# Tuning a minibinder against a Paraburkholderia UspA domain protein

Target, a UspA domain protein from Paraburkholderia: MYPRIMVAIDGSDTSKLALDEAIRIAKAGPSNVLAVLVFESEAEVVGYGGLVIPNSQVEELRATALSILGEAKETLDQNGVAGGGELIEKPSEKIDIATLLQQQAERWEANLVVLGTHGRRGLQRMVIGSVAESFVRQSNCPVLLVRGKG

Starting binder, 66 residues: PPRRKLSPAERERYRAEAREAARELRAILPDQLEKFEYGLYFGPNAQFYVPLGAGADPDQVYDAFP

Predicted complex (target, then binder):
Amino acid sequence: MYPRIMVAIDGSDTSKLALDEAIRIAKAGPSNVLAVLVFESEAEVVGYGGLVIPNSQVEELRATALSILGEAKETLDQNGVAGGGELIEKPSEKIDIATLLQQQAERWEANLVVLGTHGRRGLQRMVIGSVAESFVRQSNCPVLLVRGKG
Amino acid sequence: PPRRKLSPAERERYRAEAREAARELRAILPDQLEKFEYGLYFGPNAQFYVPLGAGADPDQVYDAFP
Repeated sequence: MYPRIMVAIDGSDTSKLALDEAIRIAKAGPSNVLAVLVFESEAEVVGYGGLVIPNSQVEELRATALSILGEAKETLDQNGVAGGGELIEKPSEKIDIATLLQQQAERWEANLVVLGTHGRRGLQRMVIGSVAESFVRQSNCPVLLVRGKG
Repeated sequence: PPRRKLSPAERERYRAEAREAARELRAILPDQLEKFEYGLYFGPNAQFYVPLGAGADPDQVYDAFP
């Protein structure tokens, strides 16, 4: 029985599998599902010939992250599962993504965390892969890893 | 932080709880067990691991980080 299921997403096929499995589990109880995306700001090139990365590029990346969360929330709604989405902006390189996810799981009091497995050499842009391993090592609540056979 | 050291009785209790959680999840996800690999990490510091895919021993609980 898992009244509060947290799932980390990034728009990848692996994270979509994780969301689908969280939904299947939620339908067996009444459960709330929180889809969480950690957004990393682009590094700024400071003092490089006076160039500044345009705000439109940063806002475009944020809009993409919000769109991914919006799709997750629509998937929850279409399946009749209560829940929502949470965007966490990573404040600096000093705090890793797994720590931010652990803090969110604690704040929200998650009873289960569902993650897609990172591959052996997961895609470099699949934050969940390397993050999943680090998160598992820190977690005190059950963690279900999901991966397609392949 | 260092892993919490568990007494033998605590370890057996967590292993039994992990086994029960795995059985519950298998009952919820039976059609998916042939399509996907699942692993459940359980207990404090995620010390116990249960594989959930097709062909996995439903009673076997492993130390996650031996």

The site centres on the target strand running from Val143 to Gly148, with which binder residues 37 to 41 pair through backbone hydrogen bonds. On one side, the binder's helix lies against target Tyr2, Arg24, Ile25 and Ala28. On the other, its loops reach target Val136, Arg137, Ser139 and Asn140.

All structures and binding effects here are computed, and would need checking by experiment. Every mutation is in the binder, and each step is compared with the baseline, the best design so far.

## Step 1: Pro30 and Gly39

Serine goes in place of Pro30, which has no lasting target contact, and arginine in place of Gly39, whose backbone pairs with target Leu145.

The variant is predicted to bind better and becomes the baseline. Ser30 stays off the target and Arg39 keeps the same pairing. Binder Asn45 gains a hydrogen bond to target Arg137, while the loop loses bonds to target Asn140 and Ser139. The contacts do not explain the gain, though replacing proline in a helix and glycine in a strand may steady the fold.

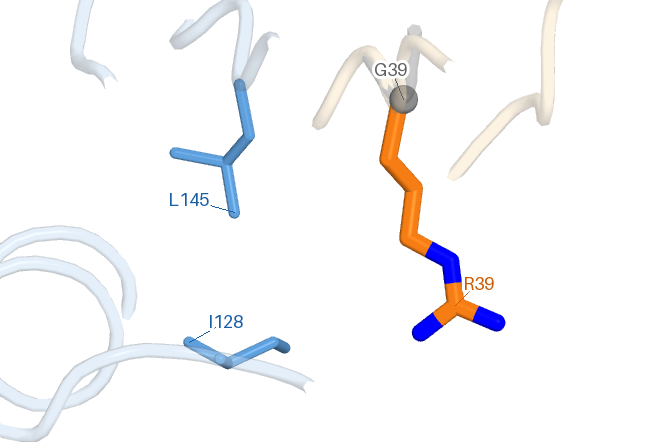
Arginine in place of Gly39 near target Ile128 and Leu145, with the old side chain gray, the new one orange and target residues blue. These views use one predicted model apiece and draw its polar contacts as dashes; the text goes by what most predictions agree on, which may be fewer bonds.

## Step 2: Gly53 and Ala56

Next come threonine in place of Gly53 and glycine in place of Ala56, loop positions with no steady hold on the target.

Computed binding is essentially unchanged, so the baseline stays. Neither new residue engages the target, which probably explains the indifference, although binder Leu33 and Phe36 pick up contacts with target Lys149 and Val146, respectively.

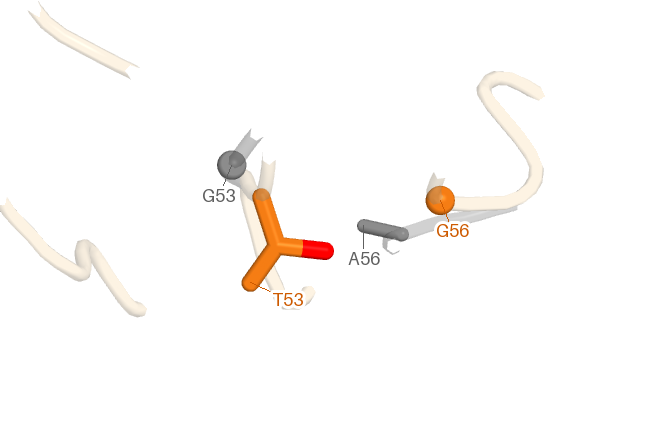
Threonine in place of Gly53 and glycine in place of Ala56, with no target residue near enough to draw.

## Step 3: Ile28 and Leu40

This step puts leucine in place of Ile28, which rests against target Ile25 and Ala28, and tryptophan in place of Leu40, which meets target Leu144.

The pair is predicted to destabilize the complex severely and is dropped. No reliable binding mode emerges. The bulky indole may crowd the strand pairing, but the reshaped side chain at 28 could also contribute.

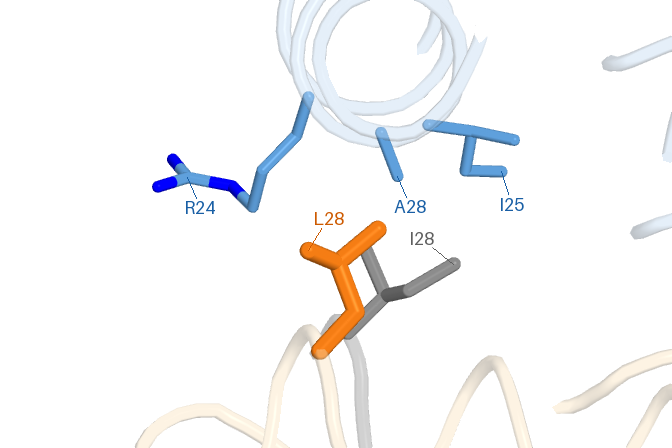
Leucine in place of Ile28, overlaid on the baseline pose near target Arg24, Ile25 and Ala28.

## Step 4: Phe36, Phe42 and Gly53

Here we have isoleucine in place of Phe36, tyrosine in place of Phe42 and threonine in place of Gly53. Phe36 contacts target Leu17 and Phe42 contacts target Pro142, while Gly53 has no steady partner.

Computed binding goes up, and all three mutations enter the baseline. Ile36 touches target Glu21 as well as Leu17, Tyr42 keeps its ring on target Pro142, and Thr53 stays clear. The loop regains its bonds to target Ser139 and Asn140, giving up the one to Arg137. Binder Leu33 bonds to target Lys149, while Leu40 loosens from target Leu144. Beta-branched isoleucine suits a strand and may seat this one better, but no mutation can be credited alone.

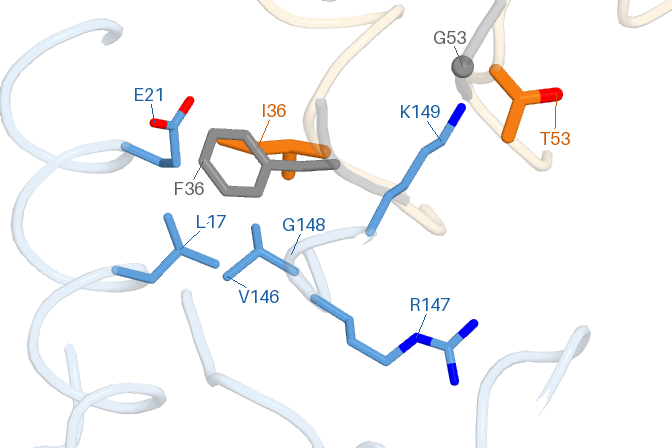
Isoleucine in place of Phe36 and threonine in place of Gly53, with target Leu17, Glu21 and Val146 to Lys149.

## Step 5: Pro44, Ala46 and Phe65

The mutations are tyrosine in place of Pro44, threonine in place of Ala46 and isoleucine in place of Phe65. Pro44 grazes target Ser139 and Asn140. Ala46 touches target Val136 and bonds to the Ser139 backbone, and Phe65 covers target Val136 and Arg137.

This design is predicted to bind far worse and is set aside. The binder shifts, Thr46 and Ile65 lose hold, and Tyr44 only brushes target Lys149. The patch around target Val136 may need both a small residue and a broad ring.

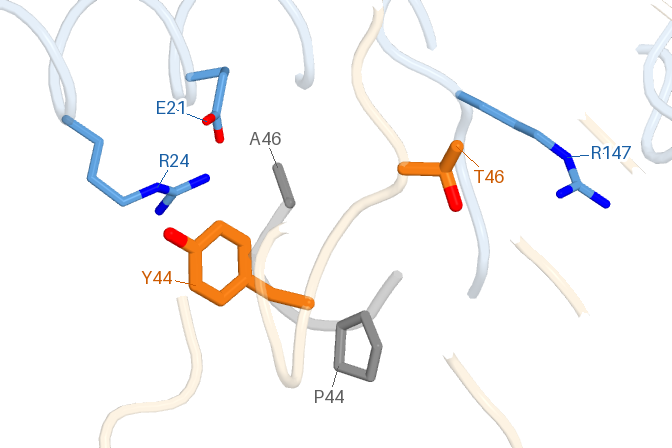
Threonine in place of Ala46 and tyrosine in place of Pro44, with the old binder overlaid on the new pose and target Glu21, Arg24 and Arg147 drawn.

## Step 6: Tyr42 and Ala46

Now alanine goes in place of Tyr42, the partner of target Pro142, and glutamate in place of Ala46, which sits by target Val136 and Ser139.

Computed binding falls steeply, and neither is kept. The binder adopts another pose, with both positions off the target. Alanine probably cannot replace a ring against proline, and glutamate, like threonine, may be too large or polar beside target Val136.

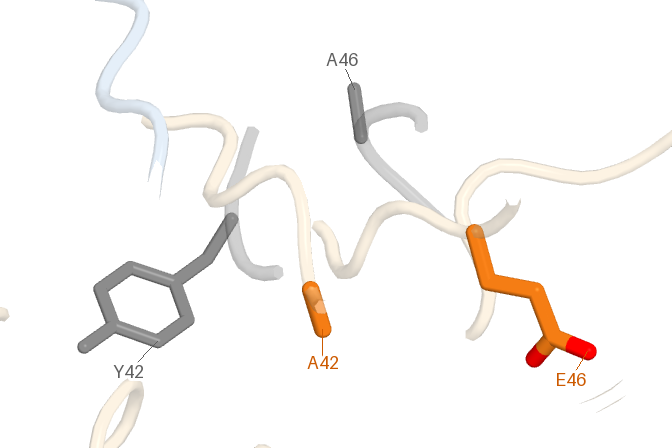
Glutamate in place of Ala46 and alanine in place of Tyr42, with the old binder overlaid on the new pose and no target residue within drawing range.

## Step 7: Gln32 and Ile36

We try arginine in place of Gln32, which lies along target Arg24, and lysine in place of Ile36, which contacts target Leu17 and Glu21.

The combination is expected to hurt badly and is discarded. No dependable pose is found. Arg32 would likely repel target Arg24, and Lys36 would bring a charge against hydrophobic target Leu17.

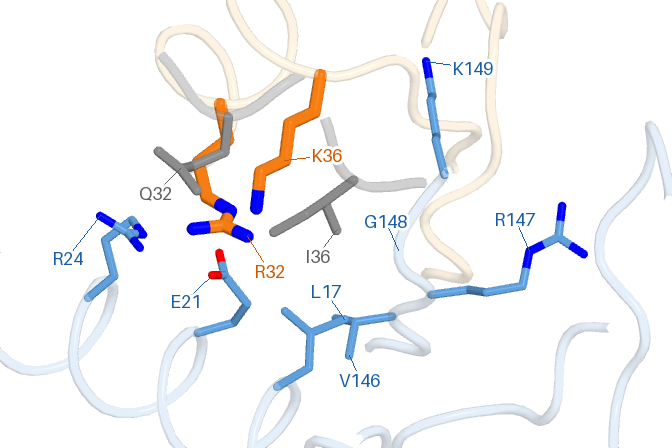
Arginine in place of Gln32 and lysine in place of Ile36, overlaid on the baseline pose near target Leu17, Glu21, Arg24 and Val146 to Lys149.

## Step 8: Leu25 and Leu40

This variant has arginine in place of Leu25, which nestles against target Tyr2 and Ile25, and lysine in place of Leu40, now only lightly touching target Pro142 to Leu144.

It is predicted to bind much worse, so the baseline holds. Its placement on the target is uncertain. Both mutations put charges against largely nonpolar surface, where shedding water is probably costly.

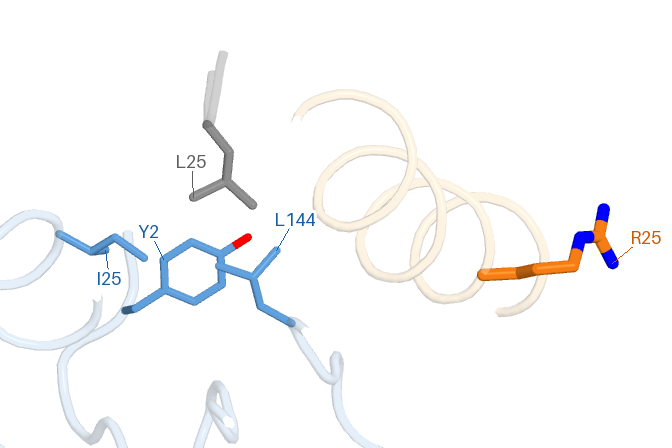
Arginine in place of Leu25, overlaid on the baseline pose near target Tyr2, Ile25 and Leu144.

## Step 9: Glu24 and Tyr38

Valine goes in place of Glu24, which skims target Met1, and arginine in place of Tyr38, which hydrogen-bonds to target Glu21 and lies across target Leu144 and Val146.

Computed binding drops sharply, and the pair is rejected. No convincing complex forms. Arginine could in principle pair with target Glu21, but probably cannot reproduce the fit of the tyrosine ring. Valine's share is unknown.

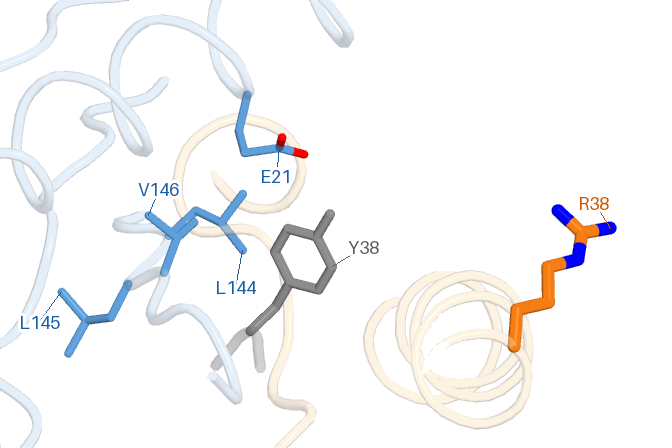
Arginine in place of Tyr38, overlaid on the baseline pose near target Glu21 and Leu144 to Val146.

## Step 10: Leu33, Glu34 and Arg39

This step brings isoleucine in place of Leu33, tyrosine in place of Glu34 and lysine in place of Arg39. Leu33 bonds through its backbone to target Lys149, which Glu34 brushes, and Arg39 pairs with target Leu145.

The set is predicted to destabilize the complex greatly and is left behind. In a different pose, Ile33 and Tyr34 are disengaged, and Lys39 forms a salt bridge with target Glu21 while lying close to the like charge of target Arg24. That bridge apparently cannot make up for losing the original arrangement.

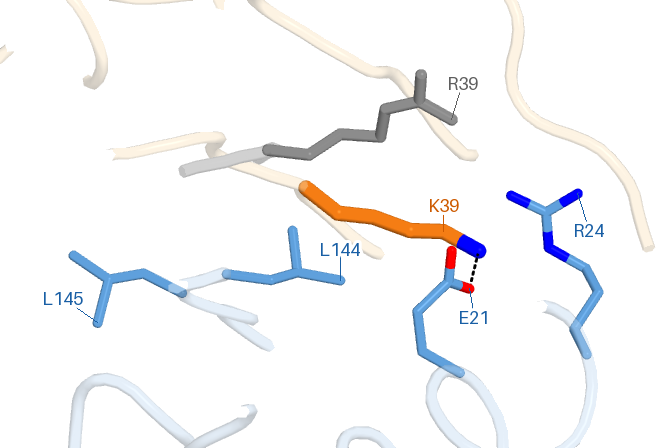
Lysine in place of Arg39, with the old binder overlaid on the new pose near target Glu21, Arg24, Leu144 and Leu145.

## Step 11: Arg39 and Asn45

Next are methionine in place of Arg39, paired with target Leu145, and histidine in place of Asn45, whose backbone bonds to target Ser139 and Asn140.

The variant is predicted to bind worse and is not adopted. The pose changes: Met39 leans on target Leu145 without the backbone pairing, and His45 has no steady contact. Asparagine readily adopts tight turn geometries, so it may be shaping this loop.

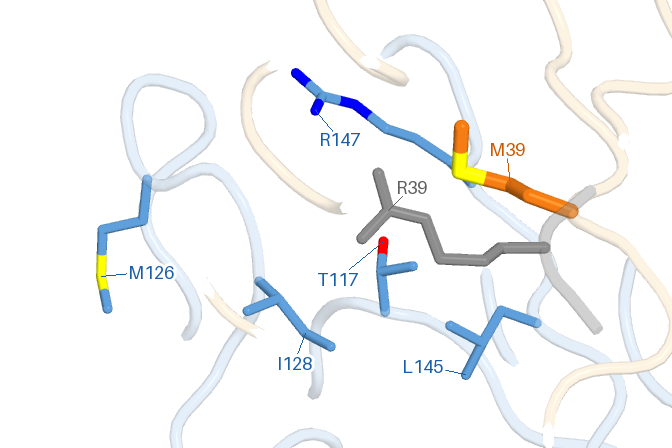
Methionine in place of Arg39, among target Thr117, Met126, Ile128, Leu145 and Arg147.

## Step 12: Leu29 and Gly43

Glutamine goes in place of Leu29, which rests on target Arg24, and leucine in place of Gly43, which just reaches target Ser139 and Asn140.

These are expected to hurt considerably, and the baseline stands. The binder cannot be placed with confidence. Glutamine may be a poorer partner for the aliphatic stem of target Arg24, and the turn may need glycine's flexibility.

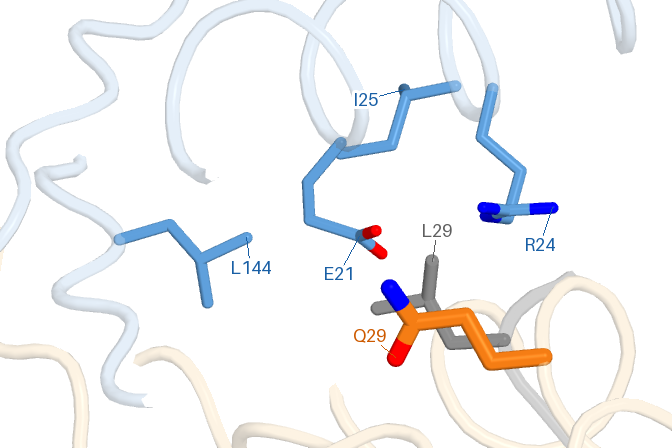
Glutamine in place of Leu29, overlaid on the baseline pose near target Glu21, Arg24, Ile25 and Leu144.

## Step 13: Glu24, Tyr38 and Tyr41

Here lysine stands in place of Glu24, tryptophan in place of Tyr38 and methionine in place of Tyr41. Glu24 grazes target Met1, Tyr38 engages target Glu21, Leu144 and Val146, and Tyr41 lies on target Val136 and Leu145 while pairing with Val143.

Computed binding goes far down, and none is retained. Yet Trp38 and Met41 keep their predecessors' partners, and Lys24 settles against target Met1. Binder Ile28 does lose target Ile25, perhaps nudged by the larger ring, but the contacts hardly explain so large a loss.

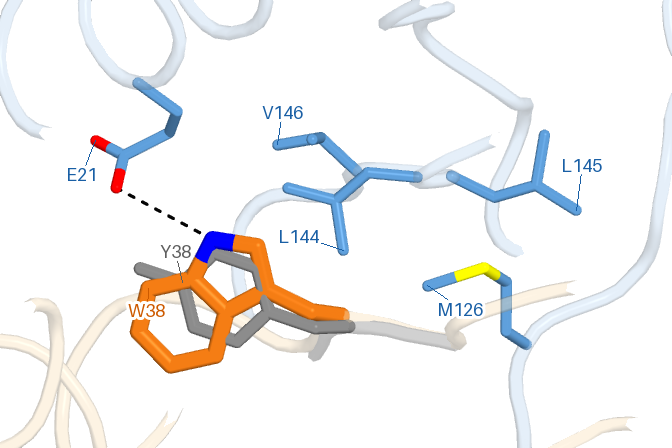
Tryptophan in place of Tyr38, beside target Glu21, Met126 and Leu144 to Val146.

## Step 14: Gln32 and Phe65

We now put lysine in place of Gln32, next to target Arg24, and isoleucine in place of Phe65, over target Val136 and Arg137.

The design is predicted to bind far worse and goes no further. Lys32 brings its positive charge close to target Arg24, with which binder Leu29 loses contact. Ile65 again leaves the target. Repulsion and the missing ring are both plausible causes, echoing steps 7 and 5.

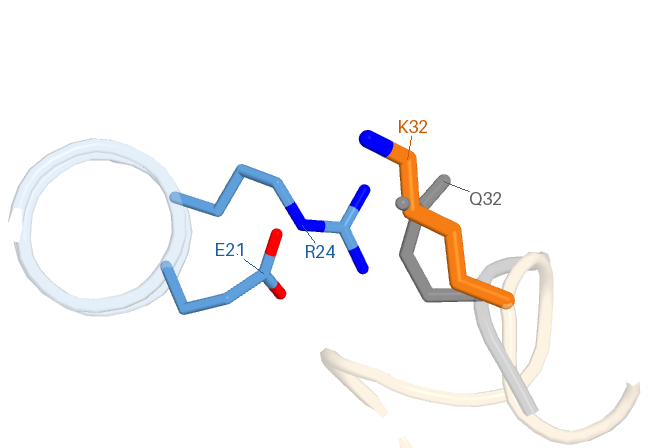
Lysine in place of Gln32, near target Glu21 and Arg24.

## Step 15: Glu34 and Glu37

This pair is tyrosine in place of Glu34, which brushes target Lys149, and lysine in place of Glu37, which touches that lysine and holds target Arg147 by backbone pairing and a salt bridge.

It is predicted to destabilize the complex strongly and is abandoned. The binder docks differently, with Tyr34 free and Lys37 paired to target Val143 and Leu145. Removing acids beside the target's basic tail probably lets the strand slip out of register.

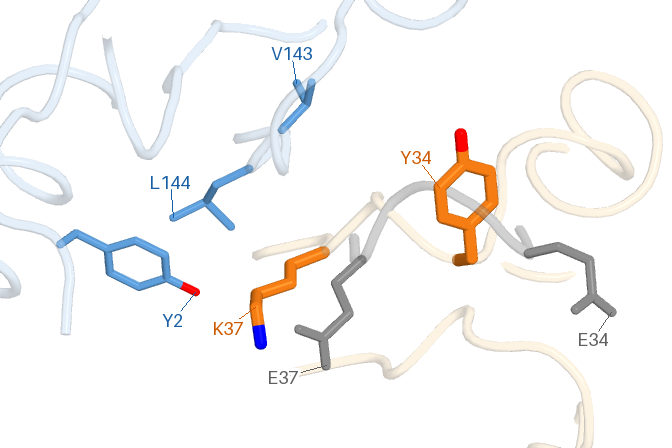
Lysine in place of Glu37 and tyrosine in place of Glu34, with the old binder overlaid on the new pose near target Tyr2, Val143 and Leu144.

## Step 16: Glu24, Leu25 and Ala46

The mutations are aspartate in place of Glu24, phenylalanine in place of Leu25 and threonine in place of Ala46. Glu24 skims target Met1, Leu25 contacts target Tyr2 and Ile25, and Ala46 meets target Val136 and Ser139.

Computed binding goes down heavily, leaving the baseline as it is. The pose shifts, Asp24 is free, and Phe25 lands on target Ile128. Thr46 only grazes target Ser139 and Cys141, and binder Asn45 loses its backbone bonds. Extra bulk at 25 or 46 may be responsible.

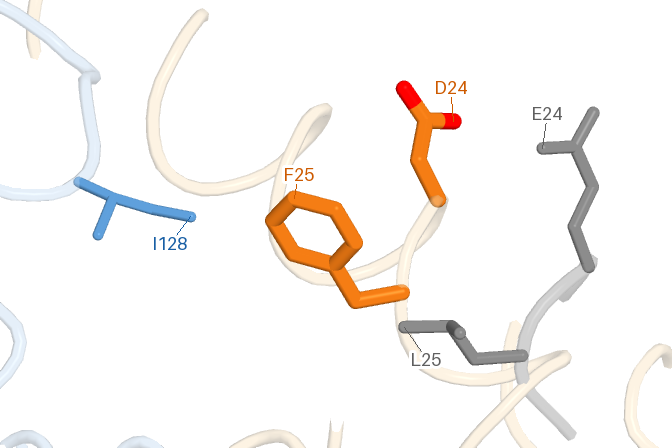
Phenylalanine in place of Leu25 and aspartate in place of Glu24, with the old binder overlaid on the new pose near target Ile128.

## What the target wants

The best design is the one from step 4: PPRRKLSPAERERYRAEAREAARELRAILSDQLEKIEYRLYYGPNAQFYVPLTAGADPDQVYDAFP

It carries Ser30, Ile36, Arg39, Tyr42 and Thr53, and is predicted to bind far better than the starting binder, with a confidently modelled interface.

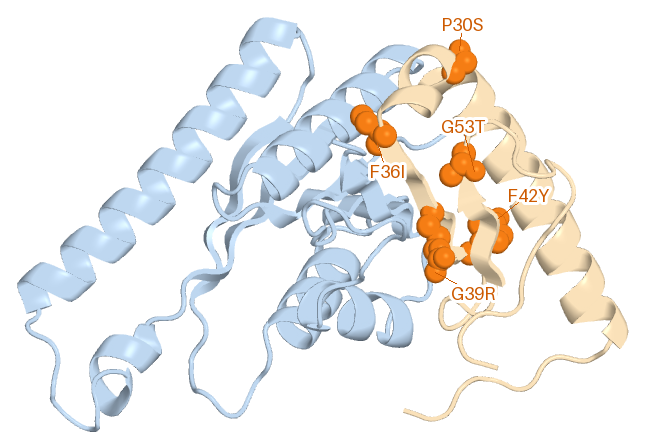
The final complex, with the target pale blue, the binder pale orange and side chains that differ from the start as orange spheres.

Because the mutations came in groups, preferences at single positions are inferences. The predictions favor a binder strand held in register along target Val143 to Arg147, with acidic Glu37 against target Arg147 and Arg39 maintaining the backbone pairing. They favor Ile36 by target Leu17, Tyr38 between target Glu21 and Leu144, Tyr41 over target Val136 and Leu145, and a ring at 42 on target Pro142.

In the binder's helix, they favor aliphatic Leu25, Ile28 and Leu29 against target Tyr2, Ile25, Ala28 and Arg24, with neutral Gln32 beside the arginine. In its loops, they favor Gly43, Asn45 and small Ala46 near target Ser139, and aromatic Phe65 over target Val136 and Arg137. They argue against positive charge at binder positions 32 and 37, charge at 25, 36, 38 and 40, and extra bulk at 25, 38, 40, 43 and 46.